The target is a SnoaL-like domain-containing protein from Pelagibacterium.

Target sequence: MKTKITLSGECGNSPKNAFAEKVAVAVLTSDAEMLTQTLTGDCVVAFPDGREARGVEAALAAIAELGAAPEALTITHAITHGRVGAVNGTLVRAGKSVGFAFFLDFKNAKADSIAAIRLYRD

Starting nanobody: QVQLVESGGGLVQAGGSLRLSCAASGFTLSNATTHWYRQAPGKEREWVAAILSRGSRTHYADSVKGRFTISRDNAKNTVYLQMNSLKPEDTAVYYCNVGGWESPDEYYNYWGQGTQVTVSS

Predicted starting complex, target first:
Amino acid sequence: MKTKITLSGECGNSPKNAFAEKVAVAVLTSDAEMLTQTLTGDCVVAFPDGREARGVEAALAAIAELGAAPEALTITHAITHGRVGAVNGTLVRAGKSVGFAFFLDFKNAKADSIAAIRLYRD
Amino acid sequence: QVQLVESGGGLVQAGGSLRLSCAASGFTLSNATTHWYRQAPGKEREWVAAILSRGSRTHYADSVKGRFTISRDNAKNTVYLQMNSLKPEDTAVYYCNVGGWESPDEYYNYWGQGTQVTVSS
Repeated sequence: MKTKITLSGECGNSPKNAFAEKVAVAVLTSDAEMLTQTLTGDCVVAFPDGREARGVEAALAAIAELGAAPEALTITHAITHGRVGAVNGTLVRAGKSVGFAFFLDFKNAKADSIAAIRLYRD
Repeated sequence: QVQLVESGGGLVQAGGSLRLSCAASGFTLSNATTHWYRQAPGKEREWVAAILSRGSRTHYADSVKGRFTISRDNAKNTVYLQMNSLKPEDTAVYYCNVGGWESPDEYYNYWGQGTQVTVSS
């Protein structure tokens, strides 16, 4: 199955906004390559059902267990300020469109690593 | 057409070993991350292990770390899961899965049909 991905198109010259967008895509597609390079060793990922995963391997496991990849994934907005990023959009799963949002905590002011992710989903 | 075929499952006593294979056709496994998942009856699917496309970097679920080893043979286009010190709680259908980018806006996610592993006490 292929996930059709539509990016926001709004990043301008903001590498940090683009990075936040890529992280959200990586979570929703279970992109272990990107996530392994991006998550800090002590990262925390929180899910809508109240589960938390601590550390890269636990995070990969919990993200992979979110279920089948969506049919389509559309990013609407990706914004960042300081050490915080937010990304929202919609995904299509089993023919149903569902909204989502991420809040991201960067390890530092550079867009190179993620210390925390909190996923919200309709 | 992409196909993933798992094999090597079977019945084994606790403490034993099995080696699972995931052979791919229509797709080059070295271009993507390959995962192993498992699902026991009445349970949700559980992630087991991953091998990344480059550098053969591997990751494992805590429940299997130190007992299971994922590896890839690029010449045979096959990923393996070596399962040692098997326990009854490892009983499940084991699935291989590949994920990766086909183009800048398409991410693919293919599954095999699964192979049954049964560990008796």

All structures and outcomes here were predicted computationally, and none has been tested in the lab.

The first step changed Thr33 to Val in the binder's CDR1, which was predicted to strengthen binding greatly. Threonine had hydrogen-bonded to Glu33 on a target helix, whereas valine packed against that residue. The two side chains have nearly the same shape, so the site seemed to prefer a methyl to a hydroxyl, perhaps because polar groups are costly to bury. Val33 was kept.

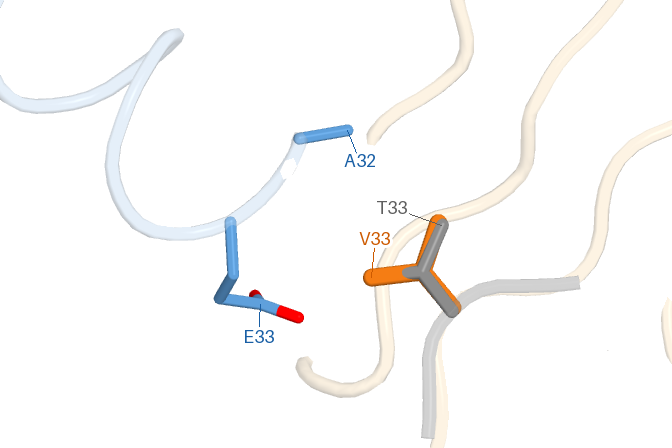
Thr33 to Val, with the old side chain in gray, the new one in orange, and target Ala32 and Glu33 in blue. The close-ups each come from a single predicted structure, whose polar contacts are dashed; the description keeps to bonds found in a majority of the models.

Asn109 to Lys, in CDR3, left predicted binding unchanged and was not adopted. The main-chain hydrogen bond to target Met1 survived. Packing on target Ala69 was lost, as was the hydrogen bond from binder His59 to target Glu57, with no apparent net cost.

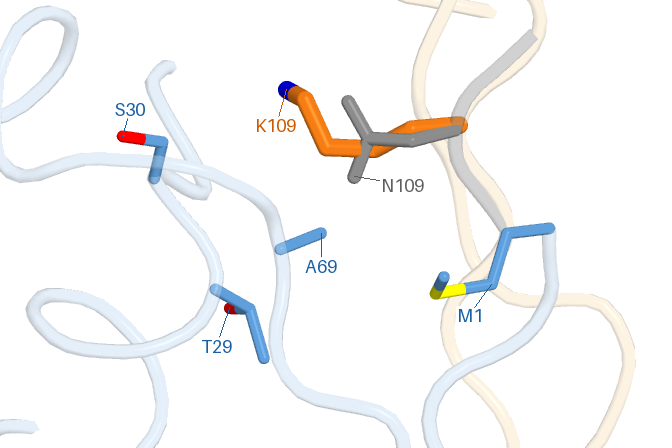
Asn109 to Lys, beside target Met1, Thr29, Ser30 and Ala69.

In CDR2, Leu52 to Trp was computed to be strongly unfavorable. Leucine had rested against Ala32, Glu33 and Thr36 of a target helix, and with tryptophan the binder could not be placed reliably. The indole was probably too large for that space, and Leu52 stayed.

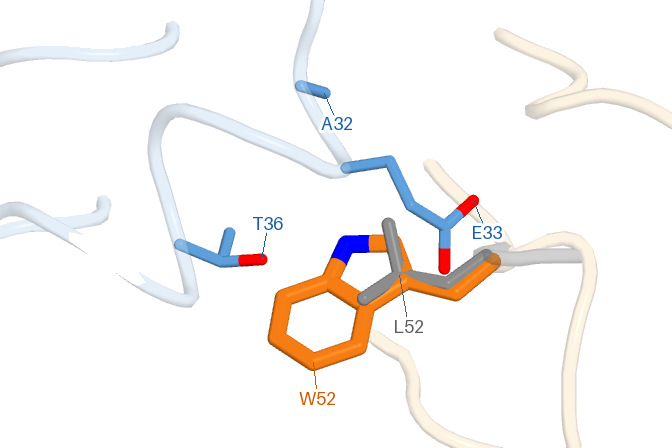
Leu52 to Trp, superimposed on the earlier pose, with target Ala32, Glu33 and Thr36.

Ser56 to Gly, also in CDR2, improved predicted binding and was carried forward. Neither residue made a lasting contact with the target, so the contacts do not explain the gain. Glycine may have let the loop adopt a more comfortable backbone conformation.

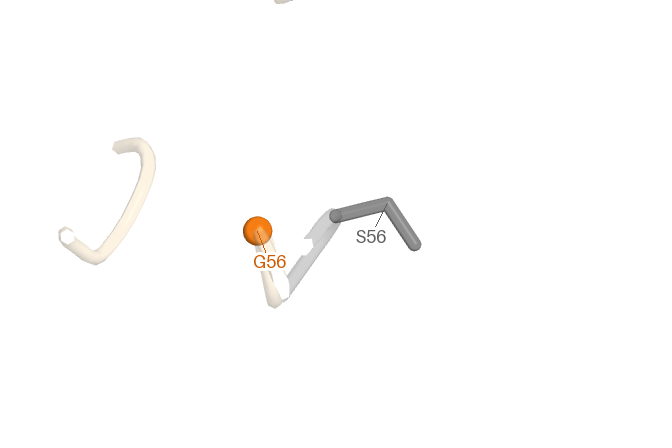
Ser56 to Gly, with no target residue near enough to be drawn.

Next came Asn109 to His, which was expected to enhance affinity. Histidine kept the main-chain bond to target Met1 and traded the packing on Ala69 for a hydrogen bond to the backbone of target Thr29. Lysine had made no such bond, which makes it a plausible source of the gain. His109 joined Val33 and Gly56 in the best design so far.

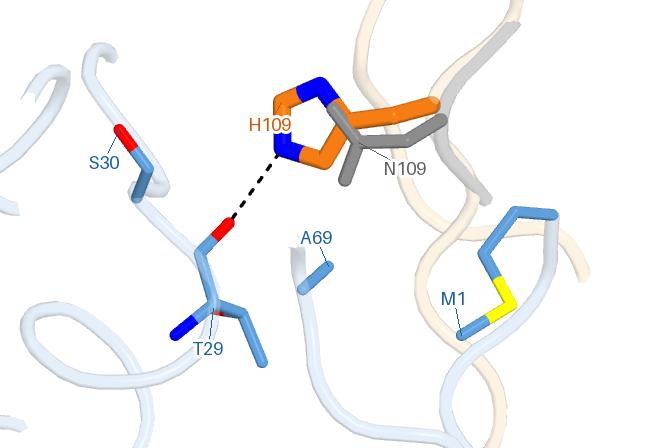
Asn109 to His, with target Met1, Thr29, Ser30 and Ala69.

Arg57 to Gly, in CDR2, made no real difference to predicted binding. Arginine had only grazed target Thr36 and Gln37, so there was probably little to lose when glycine gave up that contact. Binder Glu46 also came near the like-charged target Glu65. Arg57 was retained.

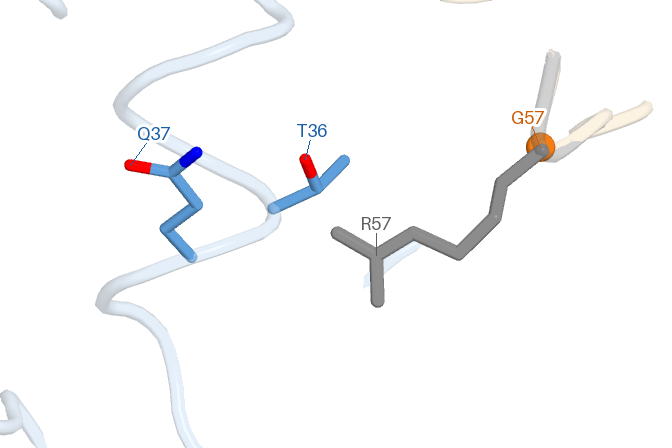
Arg57 to Gly, near target Thr36 and Gln37.

Tyr107 to Asp, in CDR3, was predicted to weaken binding severely and was discarded. Tyrosine had paired its backbone with Thr3 on a target strand while packing against the target's loop residues Thr29 and Asp31. The variant had no dependable binding geometry. Removing the ring and putting a negative charge near Asp31 could both have contributed.

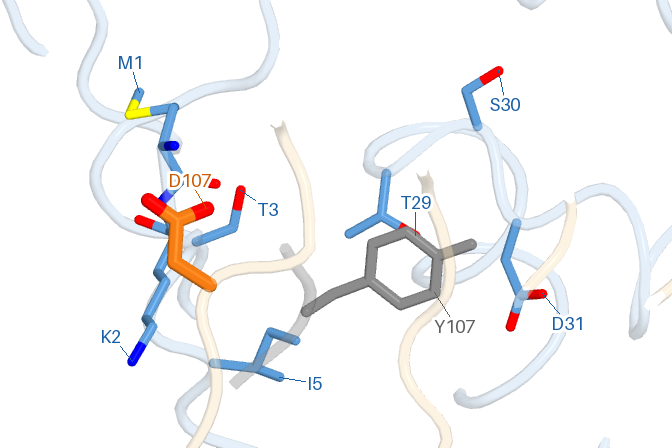
Tyr107 to Asp, overlaid on the earlier pose, with target residues including Thr3, Thr29 and Asp31.

With Tyr110 to Phe, at the end of CDR3, predicted binding was unchanged. Both rings merely brushed target Met1 and Lys2, suggesting that the hydroxyl did little at the interface. Tyr110 stayed.

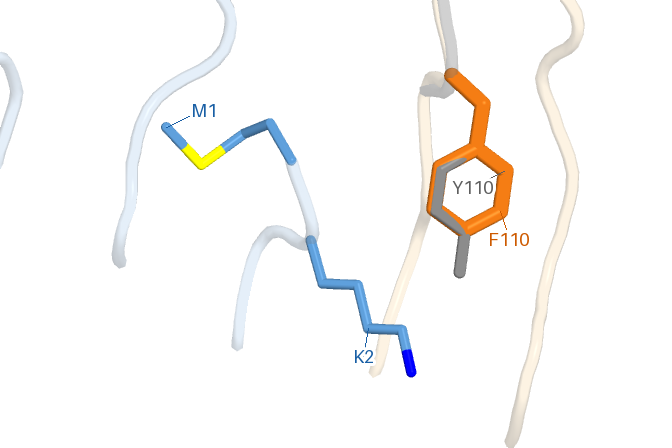
Tyr110 to Phe, next to target Met1 and Lys2.

The reversion Val33 to Thr was expected to reduce affinity relative to the best design so far. The hydrogen bond to target Glu33 returned in place of valine's packing. As in the first step, that bond appeared to be worth less than the nonpolar contact, and valine remained.

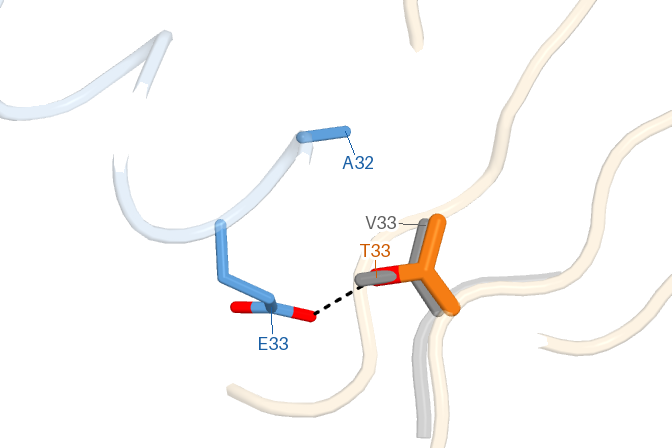
Val33 to Thr, with target Ala32 and Glu33.

At the same position, Val33 to Tyr sharply reduced predicted binding and was dropped. Tyrosine packed on target Ala32 instead of Glu33. Elsewhere, binder Trp47 lost its contact with target Leu60, binder Asp62 moved away from target Glu57, and binder His109 picked up target Ala69. Such scattered changes suggest that the large ring shifted how the whole nanobody sat.

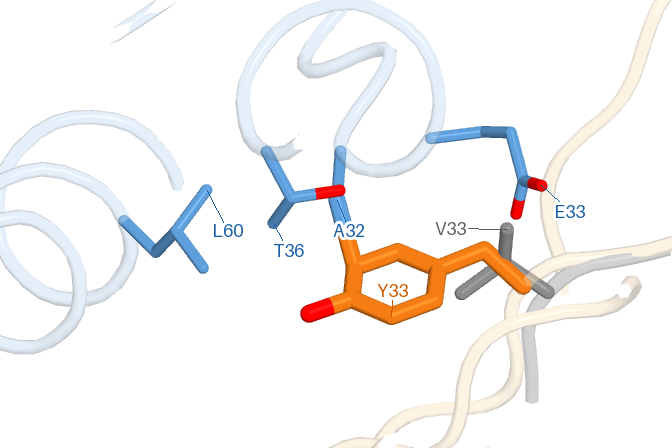
Val33 to Tyr, among target Ala32, Glu33, Thr36 and Leu60.

Glu102 to Gln, in CDR3, was computed to be unfavorable. Both residues packed against target Lys2, and binder Asp62 again left the vicinity of target Glu57, so the contacts offer no clear cause. Glu102 had formed a salt bridge with Lys2 in the starting design, though not in the best design so far, and a looser attraction may still have mattered. The glutamate was kept.

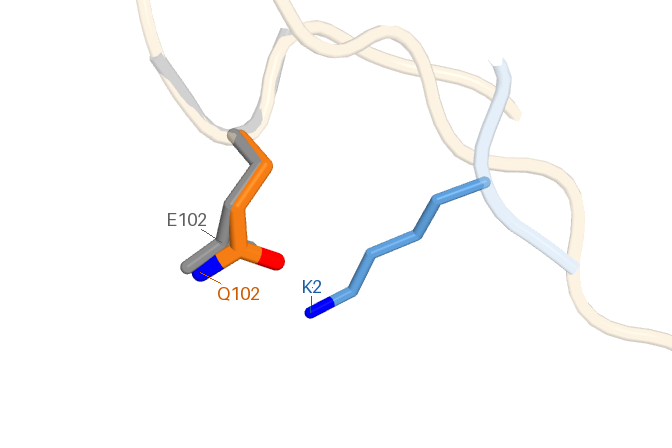
Glu102 to Gln, beside target Lys2.

The mutation Leu52 to Phe was predicted to weaken binding substantially and was set aside. Phenylalanine still reached target Ala32, Glu33 and Thr36, but binder Trp47 lost its packing on target Leu60, and binder His59 lost target Thr36. Together with the tryptophan result, this suggests that an aromatic ring here crowds the helix and disturbs neighboring contacts.

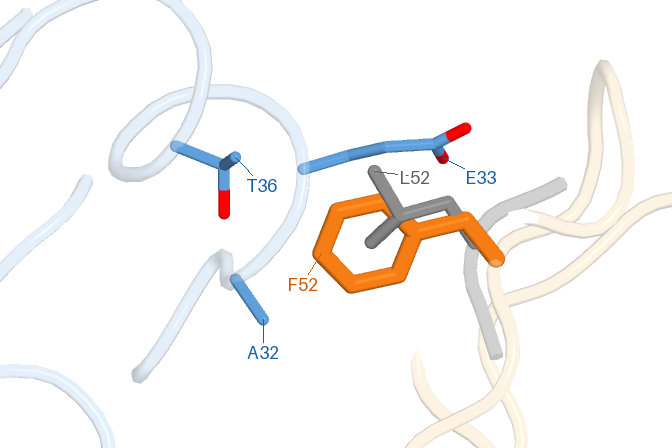
Leu52 to Phe, with target Ala32, Glu33 and Thr36.

Tyr107 to Phe was computed to be neutral. Phenylalanine preserved the backbone pairing with target Thr3 and the packing on Thr29 and Asp31. Set against the aspartate result, this pointed to the ring as the useful part and the hydroxyl as dispensable. The design kept tyrosine.

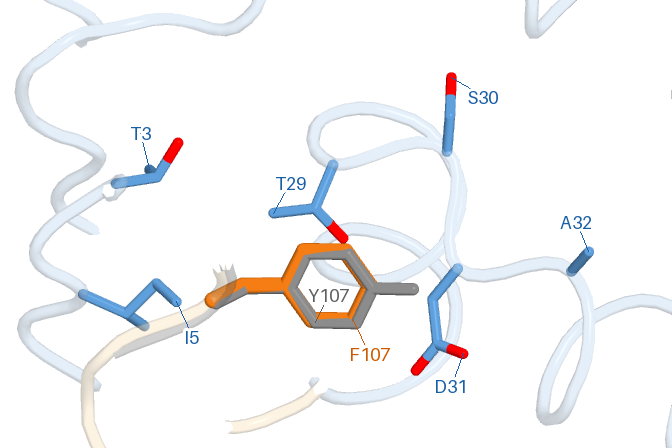
Tyr107 to Phe, with target residues including Thr3, Thr29 and Asp31.

Changing Tyr110 to Arg had no appreciable effect on expected affinity and was not carried forward. The faint contact with target Met1 and Lys2 disappeared and nothing steady replaced it, as would fit a position on the fringe of the interface.

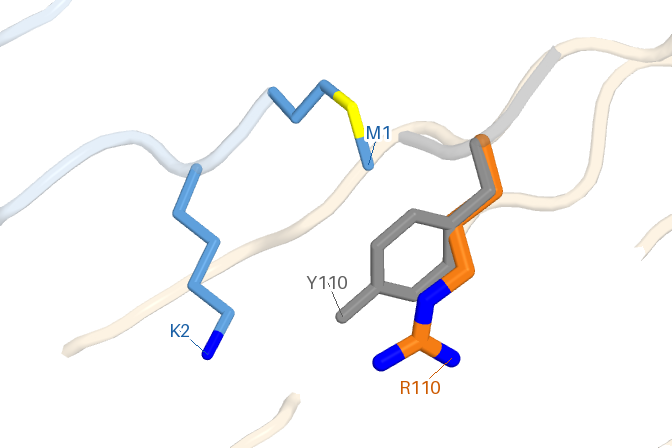
Tyr110 to Arg, near target Met1 and Lys2.

Asp105 to Ala, in CDR3, reduced predicted binding. In the best design so far, aspartate packed against Lys4 of the target strand and formed a salt bridge with it, while its backbone bonded to target Ile5. Alanine kept only the backbone bond, so the lost side-chain interactions were the likely cost. Asp105 stayed.

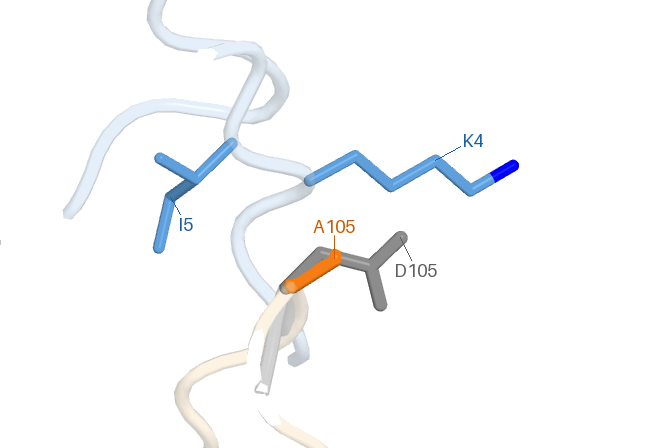
Asp105 to Ala, alongside target Lys4 and Ile5.

Val33 to Asn was expected to reduce affinity by a wide margin and was rejected. Valine's packing on target Glu33 gave way to glancing contacts with Asp31, Ala32 and Glu33. Asparagine is polar and lacks the beta branch shared by valine and threonine, so it probably matched the site in neither chemistry nor shape.

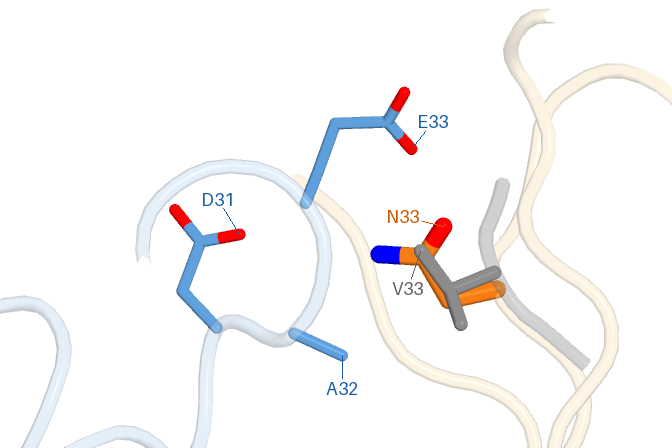
Val33 to Asn, with target Asp31, Ala32 and Glu33.

Tyr108 to Arg, in CDR3, was computed to be highly unfavorable and was not kept. Tyrosine had only skimmed target Met1 and Lys2, but arginine pressed against Lys2, bringing two positive charges together. Binder Val33 and Arg54 gained packing on target Ala32 and Glu33, respectively, while binder Trp47 lost target Leu60. Repulsion may have tilted the binder, even though the original residue had made so little contact.

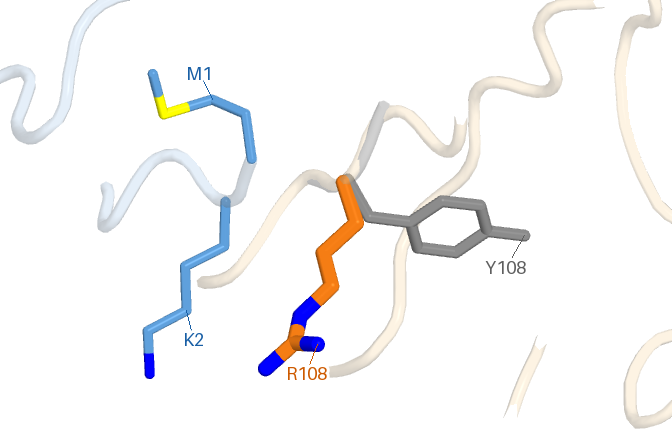
Tyr108 to Arg, beside target Met1 and Lys2.

The best design overall combined Thr33 to Val, Ser56 to Gly and Asn109 to His, and its predicted binding was greatly improved over the start, with a confidently modelled interface.

Final nanobody: QVQLVESGGGLVQAGGSLRLSCAASGFTLSNAVTHWYRQAPGKEREWVAAILSRGGRTHYADSVKGRFTISRDNAKNTVYLQMNSLKPEDTAVYYCNVGGWESPDEYYHYWGQGTQVTVSS

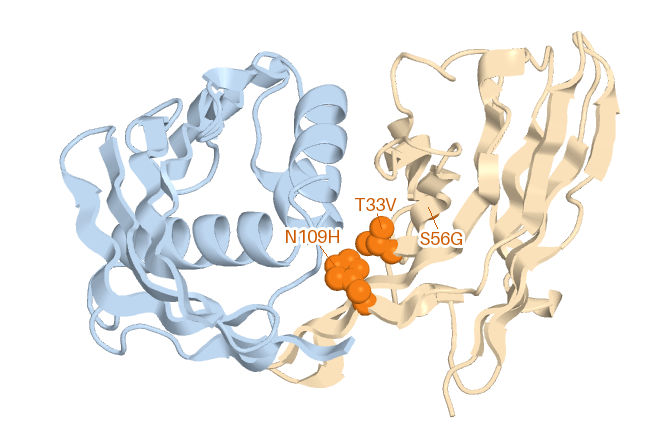
The final complex, with the target in pale blue, the binder in pale orange, and the side chains that differ from the start as orange spheres.

Against this target, the predictions favor a CDR3 that pairs with the N-terminal strand, with binder positions 105, 107 and 109 making backbone hydrogen bonds to target Ile5, Thr3 and Met1. They favor acidic residues at 102 and 105 facing target Lys2 and Lys4, a Tyr or Phe ring at 107, and a histidine at 109 that reaches the backbone of target Thr29. Against the helix bearing target Glu33, they favor compact aliphatic side chains, Val at 33 and Leu at 52. Glycine is preferred over serine at 56, away from direct contact, while 57 and 110 tolerated the substitutions tried.

Several binder residues that were never varied complete the modelled interface. Trp101 packs on target Ile5 and Val25 and hydrogen-bonds to Asp31, and Ser53 bonds to target Glu33. Binder Tyr37, Trp47, His59, Tyr60 and Lys65 engage the target's helical surface from Glu57 to Glu65.

The predictions argue against aromatic bulk at binder positions 33 or 52, polar residues at 33, removing the negative charge at 102 or 105, replacing the ring at 107 with an acid, and placing a positive charge at 108 next to target Lys2.